Scientist: What surface of the target does this binder cover?

Colleague: Mainly a stretch of β-sheet, its exposed edge and the neighbouring helix and loops, on an EF-hand domain-containing protein from Schistosomatidae. The binder is a 93-residue minibinder. Structures and binding changes alike are computed, not measured.

Scientist: The target sequence is: MLEEFIKAYLHVCSDGDLVAERHELVDYCKKKNLDQNLVQQWIDRFDVDKDDQITIEEFCRALGLNQSEMCVEKIQRSKVNVASTPKPSKDFEIILSKMSPQAEYDITEHVRELMGDLKEFKQSEIKEISNKLKQYLDETYDRVWQVIILNGSYCMNFSHEPFKALHFKYGPNIFLLWRTPKG

The starting binder is: GGSRVFSSPKEMYEYFYKELQKDLKRVEKAEKENKDDPEKSRLYKIQKSLVEDALEAAEERLKKGGDDNPLEFIGKIMFYQYMFAAIERLLNQ

The opening round makes three binder replacements: Ser7→Gln, Glu39→Lys and Met83→Phe. Ser7 grazes target Asn151, Met83 grazes target Leu63, and Glu39 has no steady partner. Is the predicted effect on affinity positive, negative, or null?

Colleague: Positive, so all three enter the working design. Gln7 hydrogen-bonds to target Gln123, Lys39 brushes target Glu3, and Phe83 nestles against target Ile56, Phe59, Cys60 and Leu63. Burying a ring there plausibly helps, but no replacement is isolated.

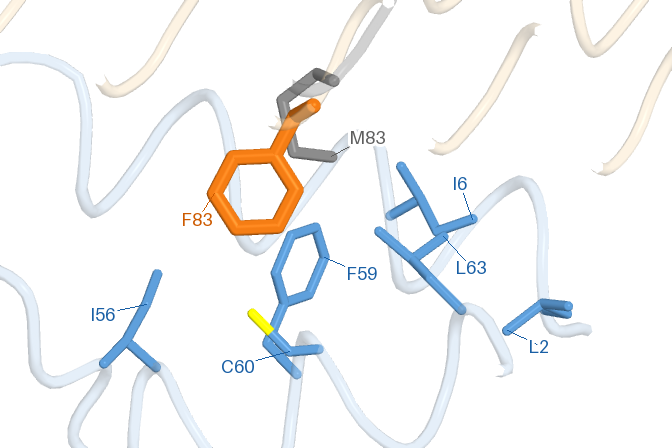
Met83→Phe near target Ile56, Phe59, Cys60 and Leu63, with the old side chain gray, the new one orange and target residues blue. Throughout, dashed lines are the polar contacts of just the one model drawn; a bond that most other predictions lack is treated as absent in the text.

Scientist: Next, Phe6→Leu and Gln7→Val. Phe6 rests on target Ile148 and pairs its backbone with Ile149 and Asn151; Gln7 bonds to target Gln123. What are they likely to do to binding?

Colleague: Likely diminish it greatly. Leu6 still meets Ile148 but loses the backbone bonds, while Val7 trades the Gln123 bond for one to Asn151's backbone. The strand pairing seems disturbed.

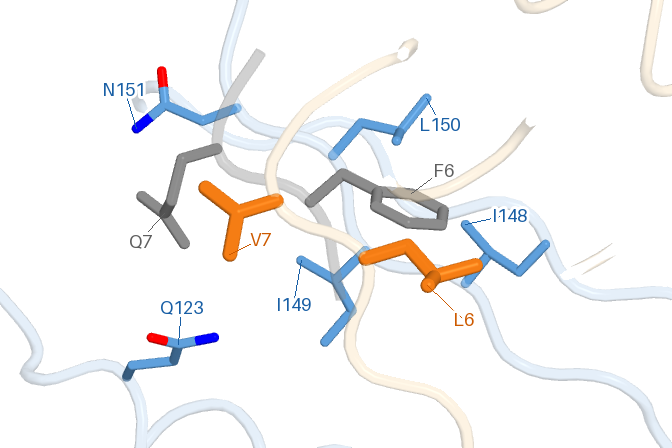
Phe6→Leu and Gln7→Val near target Gln123, Ile148 and Asn151.

Scientist: Take Asn69→Ile and Leu71→Phe. Both touch target Tyr154 and Cys155, and Leu71 also reaches Ile95, Met156 and Leu176. Are they expected to enhance or reduce affinity?

Colleague: Expected to reduce it. Ile69 gains target Leu150 and Phe71 moves toward target Phe158, but binder Pro9 and Pro70 lose Tyr154. The new shapes may fit this loop poorly.

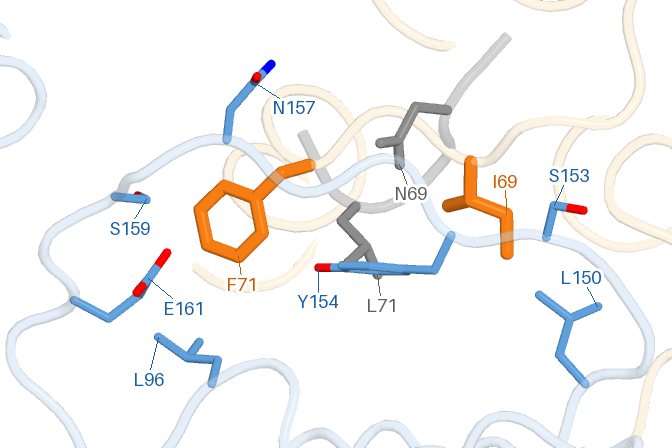
Asn69→Ile and Leu71→Phe near target Leu150, Tyr154 and Asn157.

Scientist: With Val5→Glu and Leu90→Ile, is the predicted effect positive, negative, or null? Val5 lies against target Ile126, Lys127 and Ile149; Leu90 skims target Leu63.

Colleague: Strongly negative. Glu5 loses Ile149, and Ile90 has no steady contact. A charge among isoleucines is the likelier cost, even with Lys127 nearby.

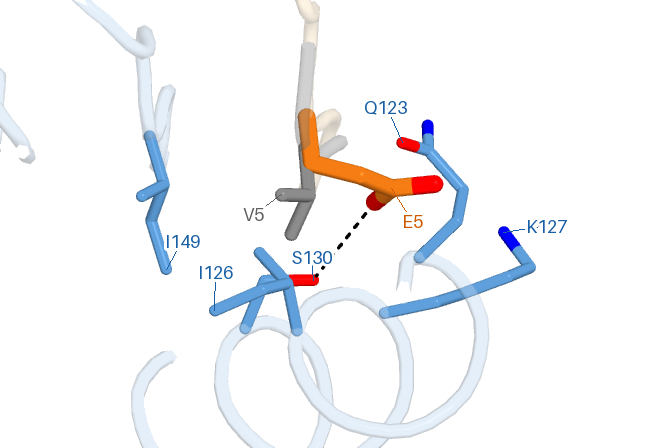
Val5→Glu near target Ile126, Lys127 and Ile149.

Scientist: Gly2 makes a backbone bond with target Val147. Tyr82 contacts target Leu65, Glu69, Phe163, Thr180 and Pro181. What are Gly2→Gln and Tyr82→Leu likely to do to binding?

Colleague: Likely diminish it sharply. Gln2 loses that bond, and Leu82 reaches only target Met70 and Phe163. Either loss could be responsible.

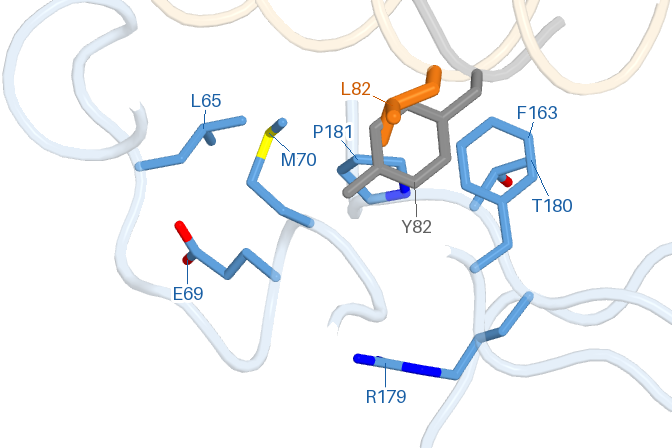
Tyr82→Leu near target Met70, Phe163 and Pro181.

Scientist: Now Arg42→His, Asn69→Ile and Arg89→Asp. The arginines form salt bridges with target Glu3 and Glu69 respectively, and Asn69 bonds to target Cys155. Is affinity expected to rise or fall?

Colleague: Expected to fall a long way. Both bridges vanish, and Ile69 again meets target Leu150 while binder Pro9 loses Tyr154. Lost charge pairing and a disturbed loop may both contribute.

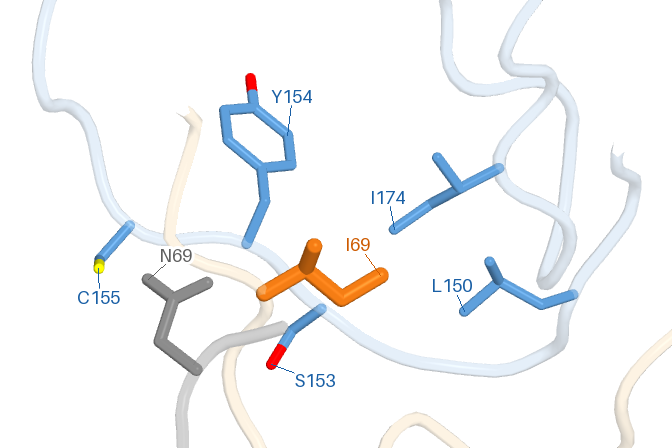
Asn69→Ile near target Leu150, Tyr154 and Cys155.

Scientist: Consider Phe6→His, Phe16→Tyr and Met78→Arg. Both phenylalanines touch target Ile148; Met78 touches target Glu161, Phe163, His167 and Trp178. Is the prediction positive, negative, or null?

Colleague: Negative. Tyr16 keeps Ile148, but His6 loses it. Arg78 bridges to Glu161 and bonds to His167, yet leaves Phe163. The polar gains perhaps fail to repay the lost hydrophobic packing.

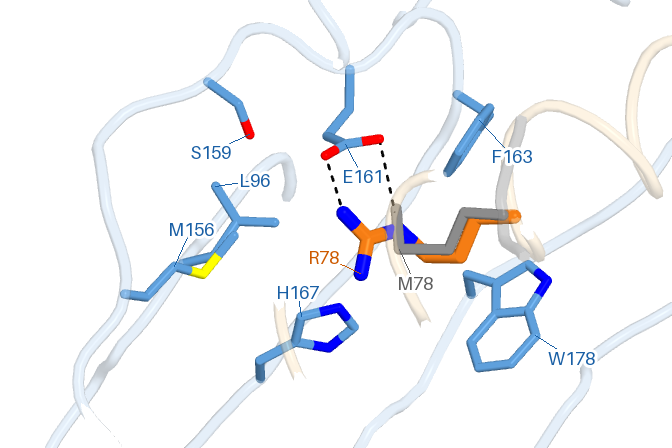
Met78→Arg near target Glu161, Phe163, His167 and Trp178.

Scientist: Gly75, in the binder's third helix, has no steady target contact. What's Gly75→Ser likely to do to binding?

Colleague: Likely enhance it, and Ser75 joins the working design. It settles against target Phe158, as do binder Leu71 and Met78. A small side chain probably fills a gap, and may steady the helix.

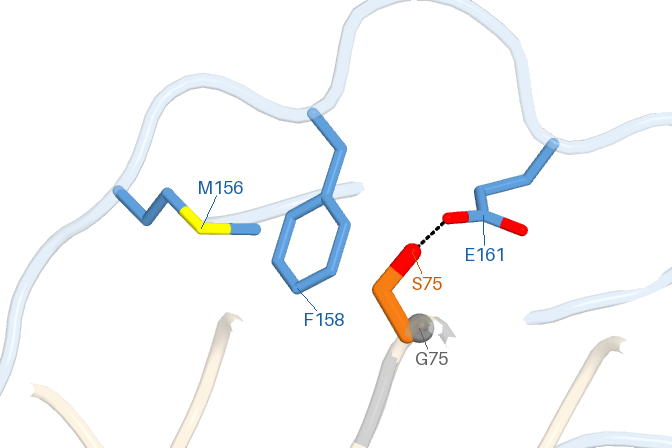
Gly75→Ser near target Met156, Phe158 and Glu161.

Scientist: Tyr82 now touches target Cys60, Leu65, Phe163 and Pro181. Is Tyr82→Met expected to enhance or reduce affinity?

Colleague: Expected to do neither, so tyrosine stays. Met82 keeps Leu65, Phe163 and Pro181 and adds target Met70. A long hydrophobic chain apparently can stand in for the ring.

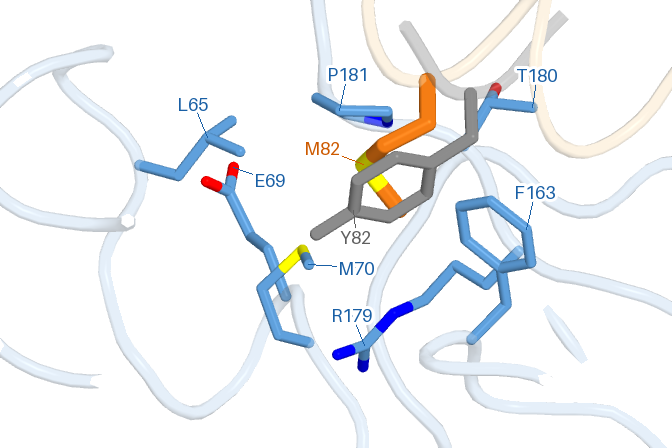
Tyr82→Met near target Leu65, Met70, Phe163 and Pro181.

Scientist: Pair Tyr82→Met with Phe79→Asp, where Phe79 leans on target Leu10 and Leu18. Is the predicted effect positive, negative, or null?

Colleague: Heavily negative. The binder shifts, Asp79 bonds to target His160, and Met82 retains only Phe163 and Pro181. Since Met82 alone is tolerated, suspicion falls on Asp79.

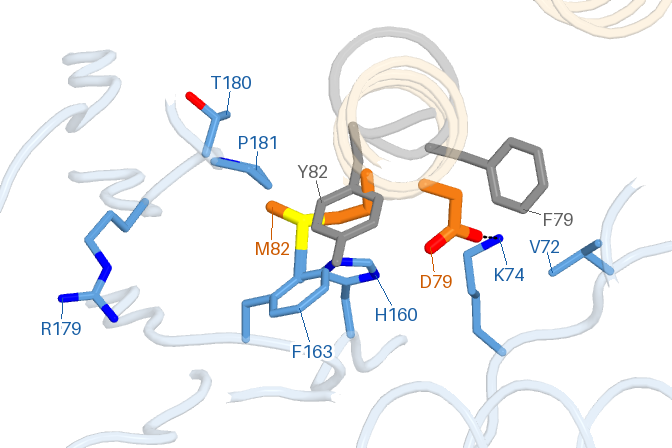
Phe79→Asp and Tyr82→Met near target His160, Phe163 and Pro181.

Scientist: What's Phe79→Asp alone likely to do to binding, starting from those same leucine contacts?

Colleague: Likely diminish it severely. The binder moves, its second helix leaves target Glu3, and Asp79 lands near target Glu161. Lost packing and like-charge repulsion are plausible causes in this setting.

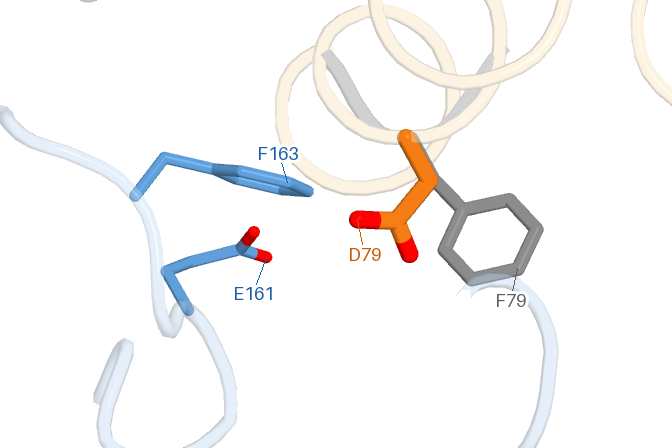
Phe79→Asp near target Glu161 and Phe163, with the old binder laid onto the new pose.

Scientist: Combine Phe79→Asp with Leu71→Ser. Phe79 has its two leucines, and Leu71 touches target Tyr154, Cys155, Met156, Phe158 and Leu176. Is affinity expected to rise or fall?

Colleague: Expected to rise, and both enter the working design. In a shifted pose, Ser71 touches Met156 and bonds to target Asn157's backbone, binder Ile74 gains Met156 and Phe158, and Asp79 only grazes target Phe163. The smaller serine may let the helix reseat so that aspartate is tolerated. Ser71 is untested without Asp79.

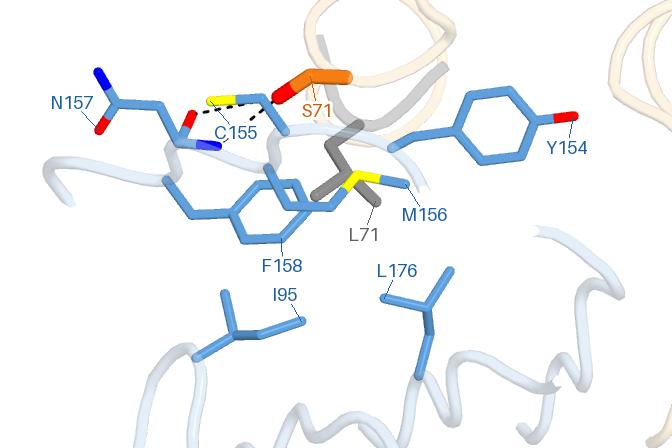
Leu71→Ser near target Met156, Asn157 and Phe158.

Scientist: Phe6 still holds target Ile148, Ile149 and Asn151. Is the predicted effect of Phe6→Leu alone positive, negative, or null?

Colleague: Strongly negative. Leu6 keeps those contacts, so they don't explain the drop, though binder Ser3 loses its bond to target Lys127. The larger ring may seat the strand better.

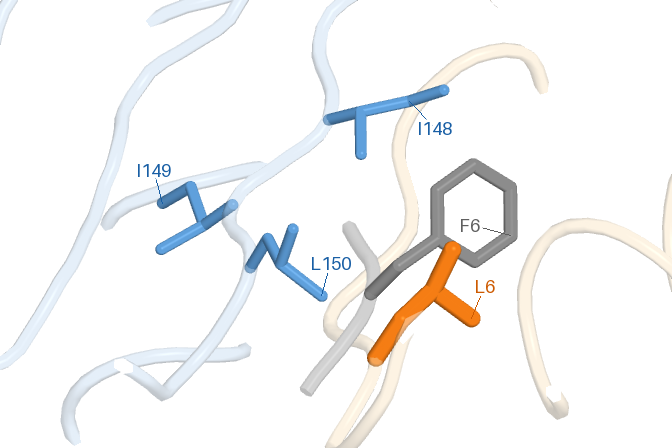
Phe6→Leu near target Ile148, Ile149 and Leu150, with the old binder laid onto the new pose.

Scientist: Ser75 now just brushes target Asn157 and Phe158. What's Ser75→Phe likely to do to binding?

Colleague: Likely diminish it, although Phe75 contacts target Phe158, Ser159 and Glu161. The added contacts don't account for that; perhaps the ring crowds the loop.

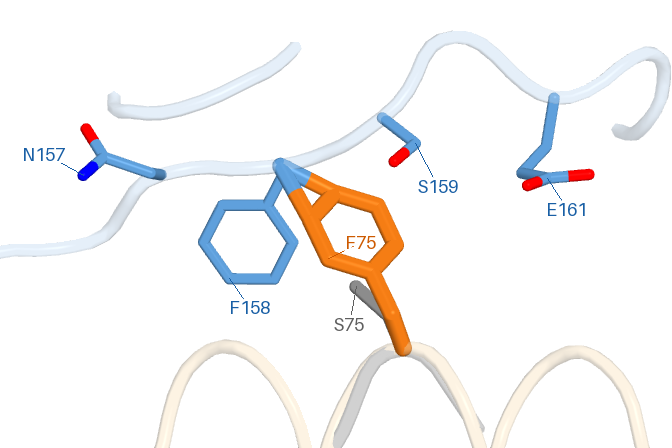
Ser75→Phe near target Phe158, Ser159 and Glu161, with the old binder laid onto the new pose.

Scientist: Are Val5→Ile and Ser71→Gln expected to enhance or reduce affinity? Val5 touches target Ile126 and Lys127; Ser71 holds target Met156 and Asn157.

Colleague: Expected to reduce it. Both keep their partners and Gln71 adds target Phe158, but binder Ser3 loses its Lys127 bond and its contact with target Lys134. Extra bulk at either position could be the cause.

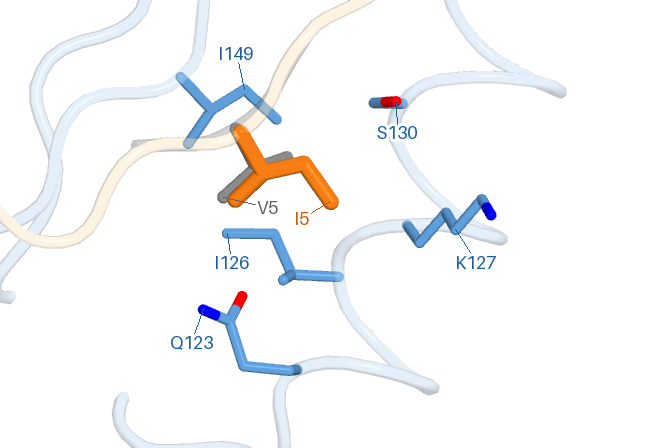
Val5→Ile near target Ile126, Lys127 and Ile149, with the old binder laid onto the new pose.

Scientist: Take Gln7→Leu, Ser75→Asn and Tyr82→Glu. Gln7 touches target Gln123, Ser75 brushes target Asn157 and Phe158, and Tyr82 covers target Phe163, Thr180 and Pro181. Is the prediction positive, negative, or null?

Colleague: Very negative, with another shift in pose. Leu7 keeps Gln123 and Asn75 bonds to the loop's backbone, but Glu82 retains only Pro181. Charge on that hydrophobic patch is a plausible culprit, though not isolated.

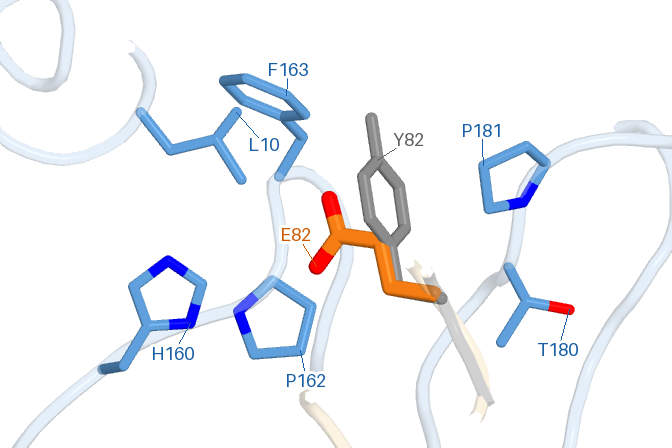
Tyr82→Glu near target Phe163, Thr180 and Pro181, with the old binder laid onto the new pose.

Scientist: Which design comes out best overall?

Colleague: The one carrying Ser7→Gln, Glu39→Lys, Leu71→Ser, Gly75→Ser, Phe79→Asp and Met83→Phe. It is predicted to bind far better than the start, with a confidently modelled interface.

Its sequence is: GGSRVFQSPKEMYEYFYKELQKDLKRVEKAEKENKDDPKKSRLYKIQKSLVEDALEAAEERLKKGGDDNPSEFISKIMDYQYFFAAIERLLNQ

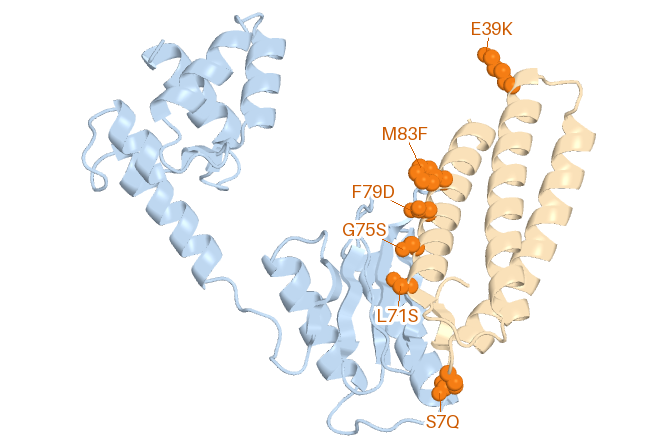
The final complex, target pale blue and binder pale orange, with side chains that differ from the start as orange spheres.

Scientist: So what does this target want from a binder?

Colleague: The predictions favor a strand, binder residues 2 to 6, paired with target Val147, Ile149 and Asn151, with valine at 5 and phenylalanine at 6 over target Ile148. Along the third helix, they favor small serines at 71 and 75 beside the target's Met156–Phe158 loop, hydrophobic Ile74 and Met78 against target Phe158, and tyrosine or methionine at 82 over target Phe163 and Pro181. Asn69 and Arg89 look worth keeping, on evidence from combined replacements.

They disfavor leucine at 6, a ring at 75 and, less certainly, charge at 5, 78 or 82. Aspartate at 79 is favored only alongside Ser71, so those two positions are best chosen together.